User: The target is bacterial serine acetyltransferase.

Target sequence: MIAACRGDPAARSVDEVLLCYPSITAVIHHRLAYRLYTLGVPLLARIIAELAHARTGIDIHPGARIGAGFFIDHGTGVVIGETAVIGERVRLYQAVTLGAKRFPVEANGDLQKGLARHPILEDDVVVYAGATILGRGTIGRGSTIGGNVWLTQRVPADSHVTQASTQQHAGGADITAIARMGR

Starting antibody Fv, numbered sequentially along each chain: VH: EVQLVESGGGLVKPGGSLRLSCAASGFTLEGILMNWVRQAPGKGLEWVGRIREKAIGSPTDYAAPVKGRFTISRDDSKNTLYLQMNSLKSEDTAVYYCTTGLLDVTEGDYKAYWGQGTLVTVSS VL: QSVLTQPPSVSGAPGQRVTISCTGSSSNMGASSEVYWYQQLPGTAPKLIIYGNDDRPSGVPDRFSASKSGPSASLAITGLQAEDEADYYCQSHDGKNPRVKVFGTGTKVTVL

A model of the two together, with the target as the first chain:
Amino acid sequence: MIAACRGDPAARSVDEVLLCYPSITAVIHHRLAYRLYTLGVPLLARIIAELAHARTGIDIHPGARIGAGFFIDHGTGVVIGETAVIGERVRLYQAVTLGAKRFPVEANGDLQKGLARHPILEDDVVVYAGATILGRGTIGRGSTIGGNVWLTQRVPADSHVTQASTQQHAGGADITAIARMGR
Amino acid sequence: EVQLVESGGGLVKPGGSLRLSCAASGFTLEGILMNWVRQAPGKGLEWVGRIREKAIGSPTDYAAPVKGRFTISRDDSKNTLYLQMNSLKSEDTAVYYCTTGLLDVTEGDYKAYWGQGTLVTVSS
Amino acid sequence: QSVLTQPPSVSGAPGQRVTISCTGSSSNMGASSEVYWYQQLPGTAPKLIIYGNDDRPSGVPDRFSASKSGPSASLAITGLQAEDEADYYCQSHDGKNPRVKVFGTGTKVTVL
């Protein structure tokens, strides 16, 4: 059964495609893990999320709130933190990180847990490969976050965000920057 | 310097068609979301529609009064946005603007760019 | 369709404070919507002066400020100057279809 899915990608059935595509598999696991997490079964939720992570290379924390129509394209290396909020029809590419800037520390030196510290992506946002979005800023609806952008601020709706300036040009030959110029 | 320049406006009879162009310079249109906004003489601003980047299939959205009659397209190789207007009505008489918003994370500065506008008059 | 309602006009003497309200016509315009403000001088294209409810682009004087509370937004102009005489529009999204943008009815600011 599993071997047949790998050998027959030509969409012979919708069920086979859904079960065999890694990014779709990761999102399905997350929907289940999120339900368990909100029902107060966090250990089982984390186990399911870690199984998906191991199979797909896609690391979605069970606590992340993710709207309908979410799609991960090429997914490898995606990381989505516990308090991330993702609207409807959001698309992420490979190696995108939705993380926190720093972990808050309590007076006794222990990390503060549960604090809202991850990004909010509104509806129809697209985040291109390798972008890193840190902190609790809101990415406004319909915005495009360019590839390999390092973003720590909020973004208005319908924006195009780039980082073509000093970081891409520092020292000259950044292989990633050269490849992007050819596209 | 970033500039948007609309062209192709003019006088047209009801039921006619017209194609507007928006030529971009000072930045590359490819990958950028673009809007059309119109303003009837002496009236307020009205959003017409939006087109997104080619990498996700150039999806479009339209305001209800123009849906089915207007089509937004882009030619990234010519750095140009288009608005095809069909079945024109007198209420489509307006100055038409193309507009976008760009954020450079290095500067932390959001900028909105608007063209000068092109006038479309629909009159018998 | 949703409509963002603004007063047709406001006026003030030089140096005074004026405020412009922007109120949504449906409950869905409220808490999660971002409001933008545009200034349009006579015969010119609109210029963005506030984005994201309360942020100013560079080059916009800090005497322009804005806030949003639920379905209502407000633009304030302090230290009113002759060059502030213009039309002002708020903008957000449609309450039924968030992918559709909606402008306010517009407010003419007159400097006495």

Advisor: Every structure and effect on binding described here comes from computation rather than experiment.

User: What happens on changing VH leucine 103 to glutamate?

Advisor: The design ranks far worse. The leucine, in CDR-H3, rests against target Val155 and Val161 while its backbone hydrogen-bonds to that of target His160 and Thr162. With glutamate, no reliable pose emerges. A charge is probably too costly to bury beside those valines, and the starting sequence remains the working design.

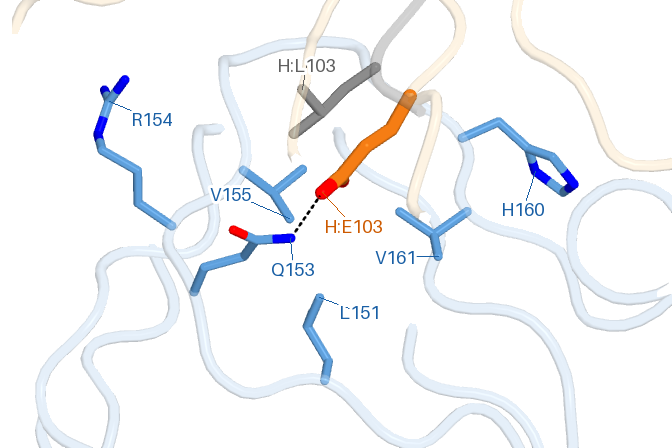
VH leucine 103 to glutamate near target Val155, His160 and Val161, with the old side chain gray, the new one orange and target residues blue. These views use one predicted model apiece and draw its polar contacts as dashes; the text counts only contacts that most of the models share.

User: What about VH glutamate 53 to threonine?

Advisor: This is predicted to diminish binding greatly. The CDR-H2 glutamate lies against target Tyr128 and Thr144 and hydrogen-bonds to both, whereas threonine keeps only the bond to Tyr128. Neighboring VH Arg52 also trades its bonds to the backbone of target Gly142 and Ser143 for a salt bridge with Asp124. The glutamate's reach may help organize this whole patch, and it stays.

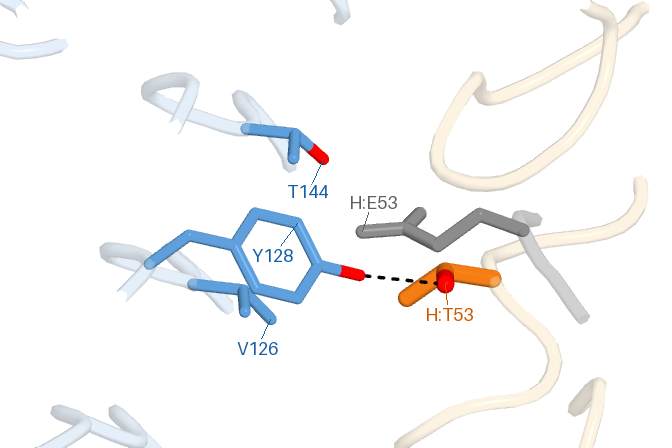
VH glutamate 53 to threonine, with target Val126, Tyr128 and Thr144.

User: And VH threonine 106 to serine?

Advisor: The ranking is essentially unchanged. Threonine in CDR-H3 hydrogen-bonds to target Ser165, while serine only grazes target Gln163 and Thr166. That bond seems to contribute little. The working design keeps threonine.

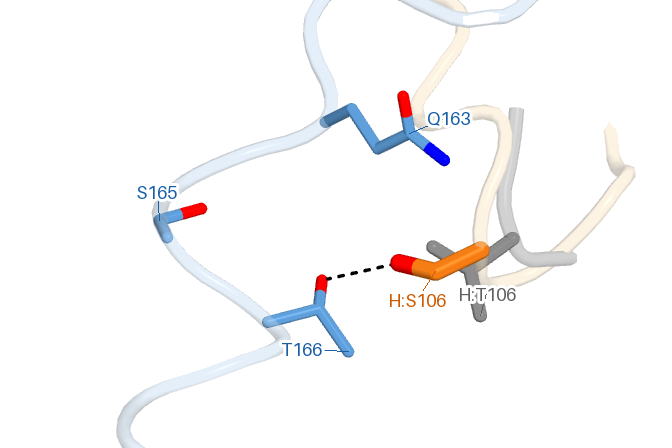
VH threonine 106 to serine, with target Gln163, Ser165 and Thr166.

User: How does VL arginine 99 to tyrosine fare?

Advisor: It ranks worse and is dropped. The CDR-L3 arginine forms a salt bridge with target Asp124, though it also sits near the like charge of target Arg89. Tyrosine still touches Asp124 and hydrogen-bonds to it, but the charge pairing apparently outweighs any relief from repulsion.

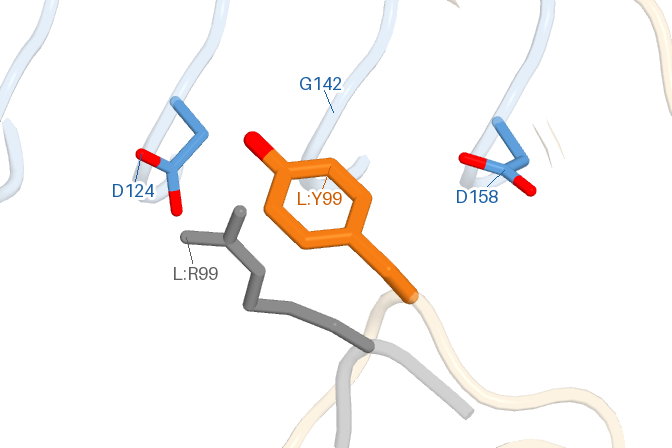
VL arginine 99 to tyrosine near target Asp124, Gly142 and Asp158, with the old binder laid onto the new pose.

User: What does VH glycine 31 to tyrosine do?

Advisor: The substitution is predicted to diminish binding, so glycine stays. Either residue at this CDR-H1 position makes a backbone hydrogen bond to target His160, and the ring adds no contact. The contacts do not explain the decline.

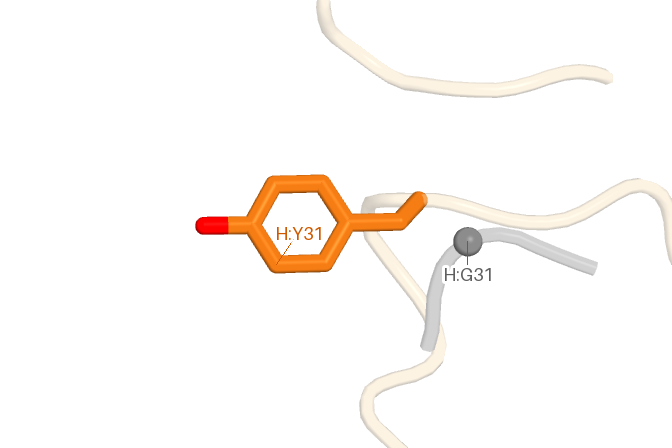
VH glycine 31 to tyrosine, with no target residue close enough to draw.

User: And VH glycine 101 to aspartate?

Advisor: It ranks about the same and is not carried forward. This CDR-H3 position keeps its backbone pairing with target His160. Elsewhere, VL Glu34 gains contact with target Pro156, while the losses include the salt bridge from VL Asp54 to target Arg154, with little net effect.

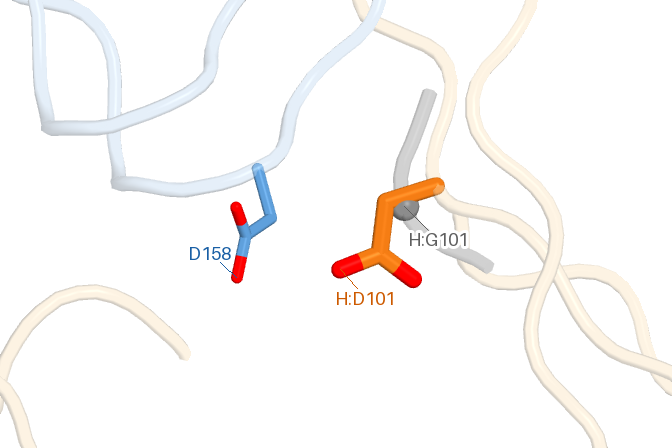
VH glycine 101 to aspartate, with target Asp158.

User: What comes of VH leucine 103 to histidine?

Advisor: Histidine ranks worse, and leucine is retained. The backbone bonds to target His160 and Thr162 survive, as does contact with Val161, but the side chain no longer meets Val155. VH Tyr110 newly touches target Ser159. Together with the glutamate result, this suggests that the valine patch prefers a nonpolar partner.

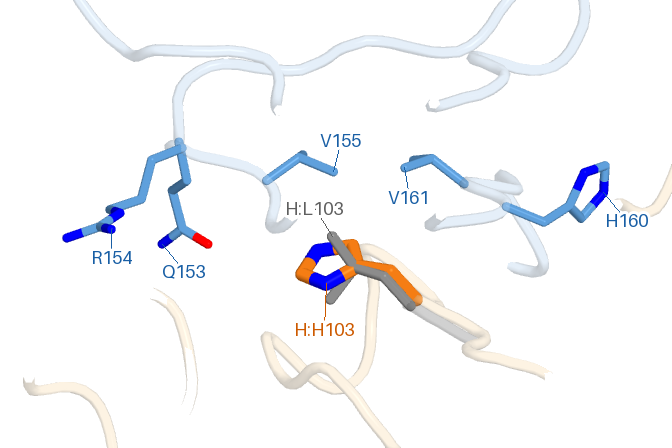
VH leucine 103 to histidine, with target Val155, His160 and Val161.

User: How about VH isoleucine 56 to phenylalanine?

Advisor: That ranks far worse and is set aside. Isoleucine in CDR-H2 sits against target Arg91 and Val126, and the variant cannot be placed with confidence. Both side chains are hydrophobic, so the ring's size or shape is the likely problem.

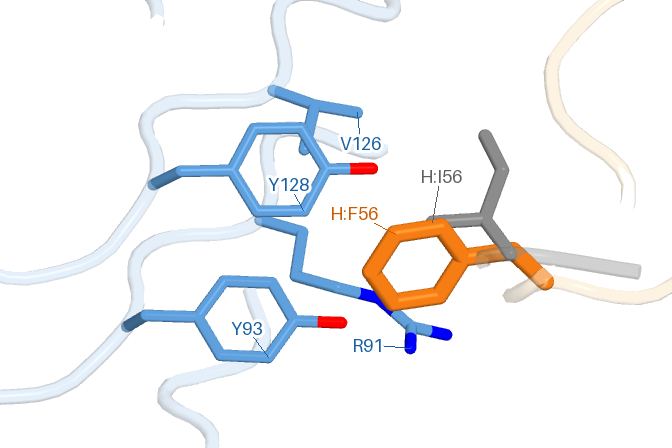
VH isoleucine 56 to phenylalanine, laid onto the earlier pose beside target Arg91, Tyr93, Val126 and Tyr128.

User: What if a round combines VH arginine 52 to aspartate, VH aspartate 104 to glutamate and VH tyrosine 110 to alanine?

Advisor: Together they are predicted to diminish binding sharply, and none is kept. VH Arg52 in CDR-H2 hydrogen-bonds to target Thr144 and the backbone of Asp124, Gly142 and Ser143. In CDR-H3, Asp104 only brushes target Thr162, and Tyr110 leans on target Pro156. The variant has no dependable pose. Aspartate cannot replace arginine as a hydrogen-bond donor, which is a plausible cause, but this round does not separate the substitutions.

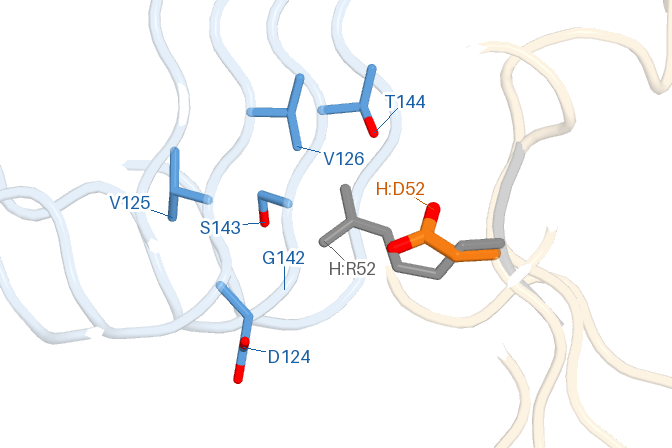
VH arginine 52 to aspartate, laid onto the earlier pose beside target Asp124, Gly142, Ser143 and Thr144.

User: And VL proline 98 to glycine?

Advisor: This ranks better and becomes the working design. The CDR-L3 proline hardly reaches target Arg141, whereas glycine hydrogen-bonds to it through the backbone, perhaps because the loop is freer to adjust. The gain comes even though VH Arg52 loses its bond to target Ser143 and VH Leu103 loses contact with target Val155.

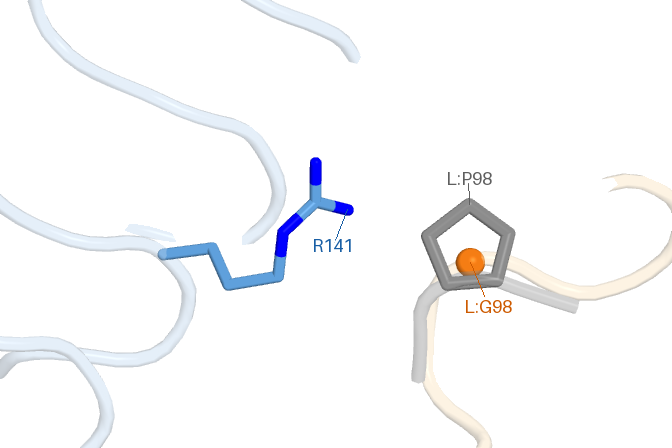
VL proline 98 to glycine, with target Arg141.

User: What does VL histidine 93 to aspartate do?

Advisor: It ranks far worse, so histidine stays. The CDR-L3 histidine lies against target Arg141. Aspartate forms a salt bridge there instead, and the VH contacts lost in the previous round return, but VL Arg99 no longer nestles against target Asp124. The ring's fit may be worth more than a charge pair that must shed water to form, though the contacts hardly explain so large a drop.

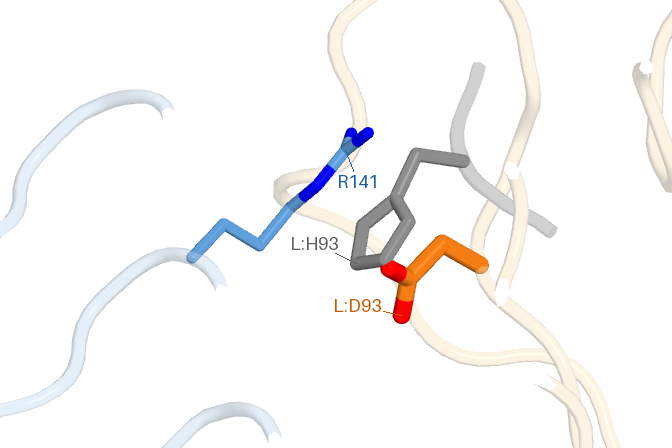
VL histidine 93 to aspartate, with target Arg141.

User: How about VH leucine 102 to arginine, VH leucine 103 to isoleucine and VL aspartate 55 to tryptophan together?

Advisor: The combination is predicted to boost binding, and all three join the working design. VH Arg102 only skims target His160, where leucine sat closely. VH Ile103 exchanges contact with target Gln153 for Val155, keeping Val161 and the backbone bonds. In CDR-L2, Trp55 gives up a salt bridge with target Arg154 but still lies against it. VH Arg52 also regains its bond to target Ser143. Better nonpolar fit could be responsible, but no single substitution can be credited.

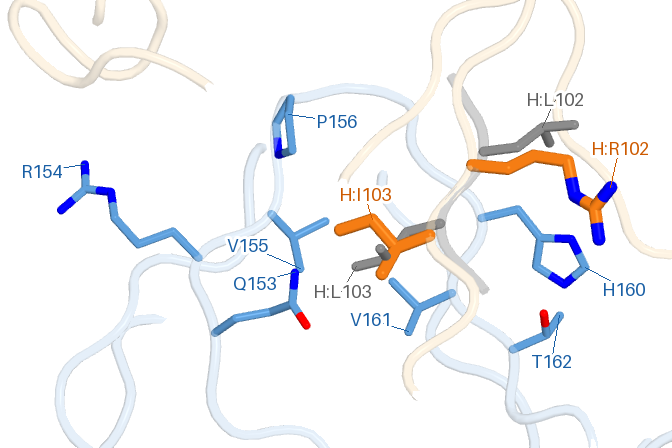
VH leucine 103 to isoleucine and leucine 102 to arginine, with target Val155, His160, Val161 and Thr162.

User: And VH glycine 31 to tyrosine, VH glutamate 53 to proline and VH valine 105 to threonine?

Advisor: This set ranks worse and is discarded. VH Tyr31 gains a backbone hydrogen bond to target Tyr128, but VH Pro53 loses the glutamate's bonds to target Tyr128 and Thr144, and VH Arg52 again shifts toward target Asp124. In CDR-H3, Val105 touches target Val149 and Gln163 and pairs with the Thr162 backbone, while threonine holds no stable contact. Any of these changes could contribute.

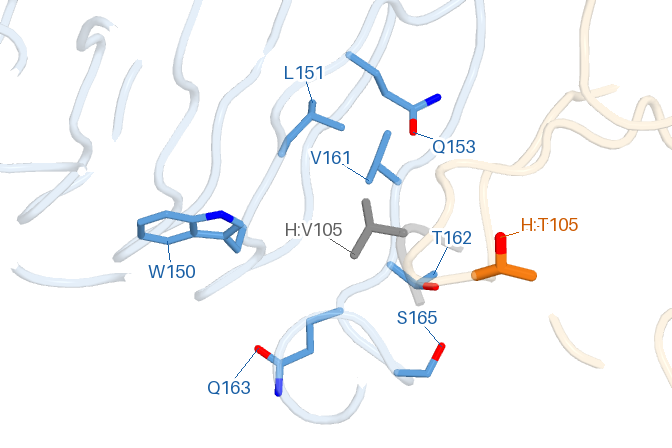
VH valine 105 to threonine, with target Val161, Thr162 and Gln163.

User: What about VH arginine 52 to asparagine, VH tyrosine 110 to histidine and VL serine 33 to tyrosine?

Advisor: The result ranks far worse, leaving the working design unchanged. The substitutions replace the arginine bonded around target Gly142, the tyrosine on target Pro156 and a CDR-L1 serine with no consistent contact. No trustworthy pose results. Losing VH Arg52 is again a suspect, but VH Tyr110 changes alongside it both times.

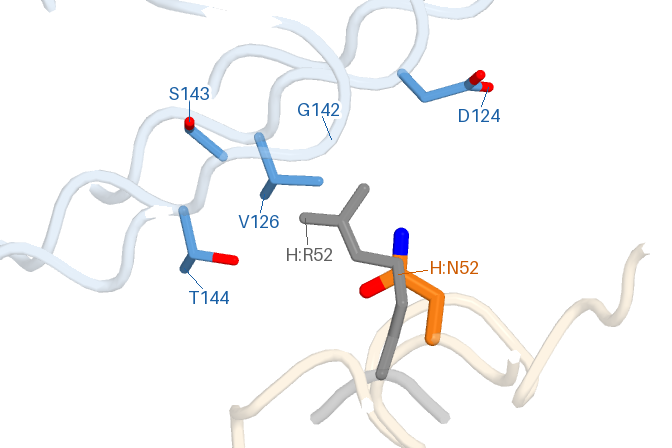
VH arginine 52 to asparagine, with target Asp124, Gly142, Ser143 and Thr144.

User: How does VH isoleucine 32 to alanine fare?

Advisor: Alanine ranks better and is kept. Shortening this CDR-H1 side chain removes most of its contact with target His160, but VH Arg102 now hydrogen-bonds to that histidine, and VH Tyr110 gains contact with target Ser159. The smaller residue may make room for the arginine.

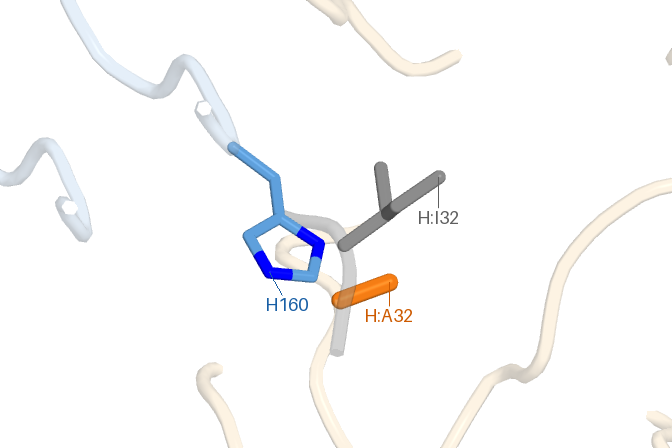
VH isoleucine 32 to alanine, with target His160.

User: Which design is best overall, and what does this target want from a binder?

Advisor: The current working design is best, ranking far better than the start. It carries VH Ala32, Arg102 and Ile103 with VL Trp55 and Gly98, although the glycine's bond to target Arg141 is no longer evident.

Final sequence: VH: EVQLVESGGGLVKPGGSLRLSCAASGFTLEGALMNWVRQAPGKGLEWVGRIREKAIGSPTDYAAPVKGRFTISRDDSKNTLYLQMNSLKSEDTAVYYCTTGRIDVTEGDYKAYWGQGTLVTVSS VL: QSVLTQPPSVSGAPGQRVTISCTGSSSNMGASSEVYWYQQLPGTAPKLIIYGNDWRPSGVPDRFSASKSGPSASLAITGLQAEDEADYYCQSHDGKNGRVKVFGTGTKVTVL

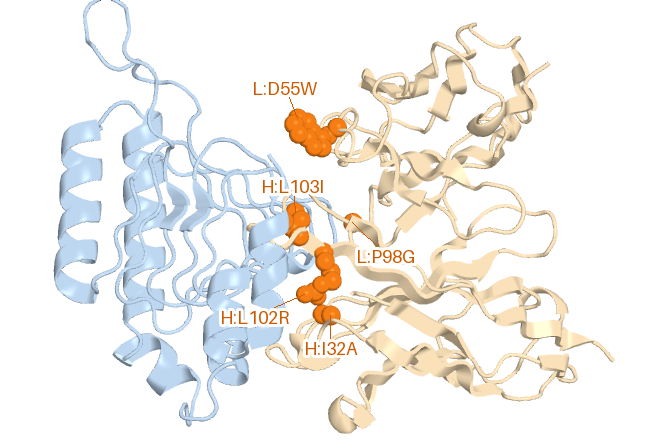
The whole final complex, with the target pale blue, the binder pale orange and side chains that differ from the start as orange spheres.

The predictions favor a CDR-H3 that pairs its backbone with target His160 and Thr162, with leucine or isoleucine at VH 103 facing target Val155 and Val161. In CDR-H2, they favor glutamate at 53 to reach target Tyr128 and Thr144, and a compact hydrophobic residue at 56. VH Arg52, Val105 and Tyr110 look worth keeping, though they change only in combinations. On VL, the preferences are histidine at 93 against target Arg141, glycine at 98 and a positive charge at 99 for target Asp124. A small residue at VH 32 is favored, at least alongside VH Arg102.

The predictions argue against polar or charged residues at VH 103, aromatic bulk at VH 31 or 56, a shorter side chain at VH 53, and aspartate at VL 93, even though it offers a salt bridge.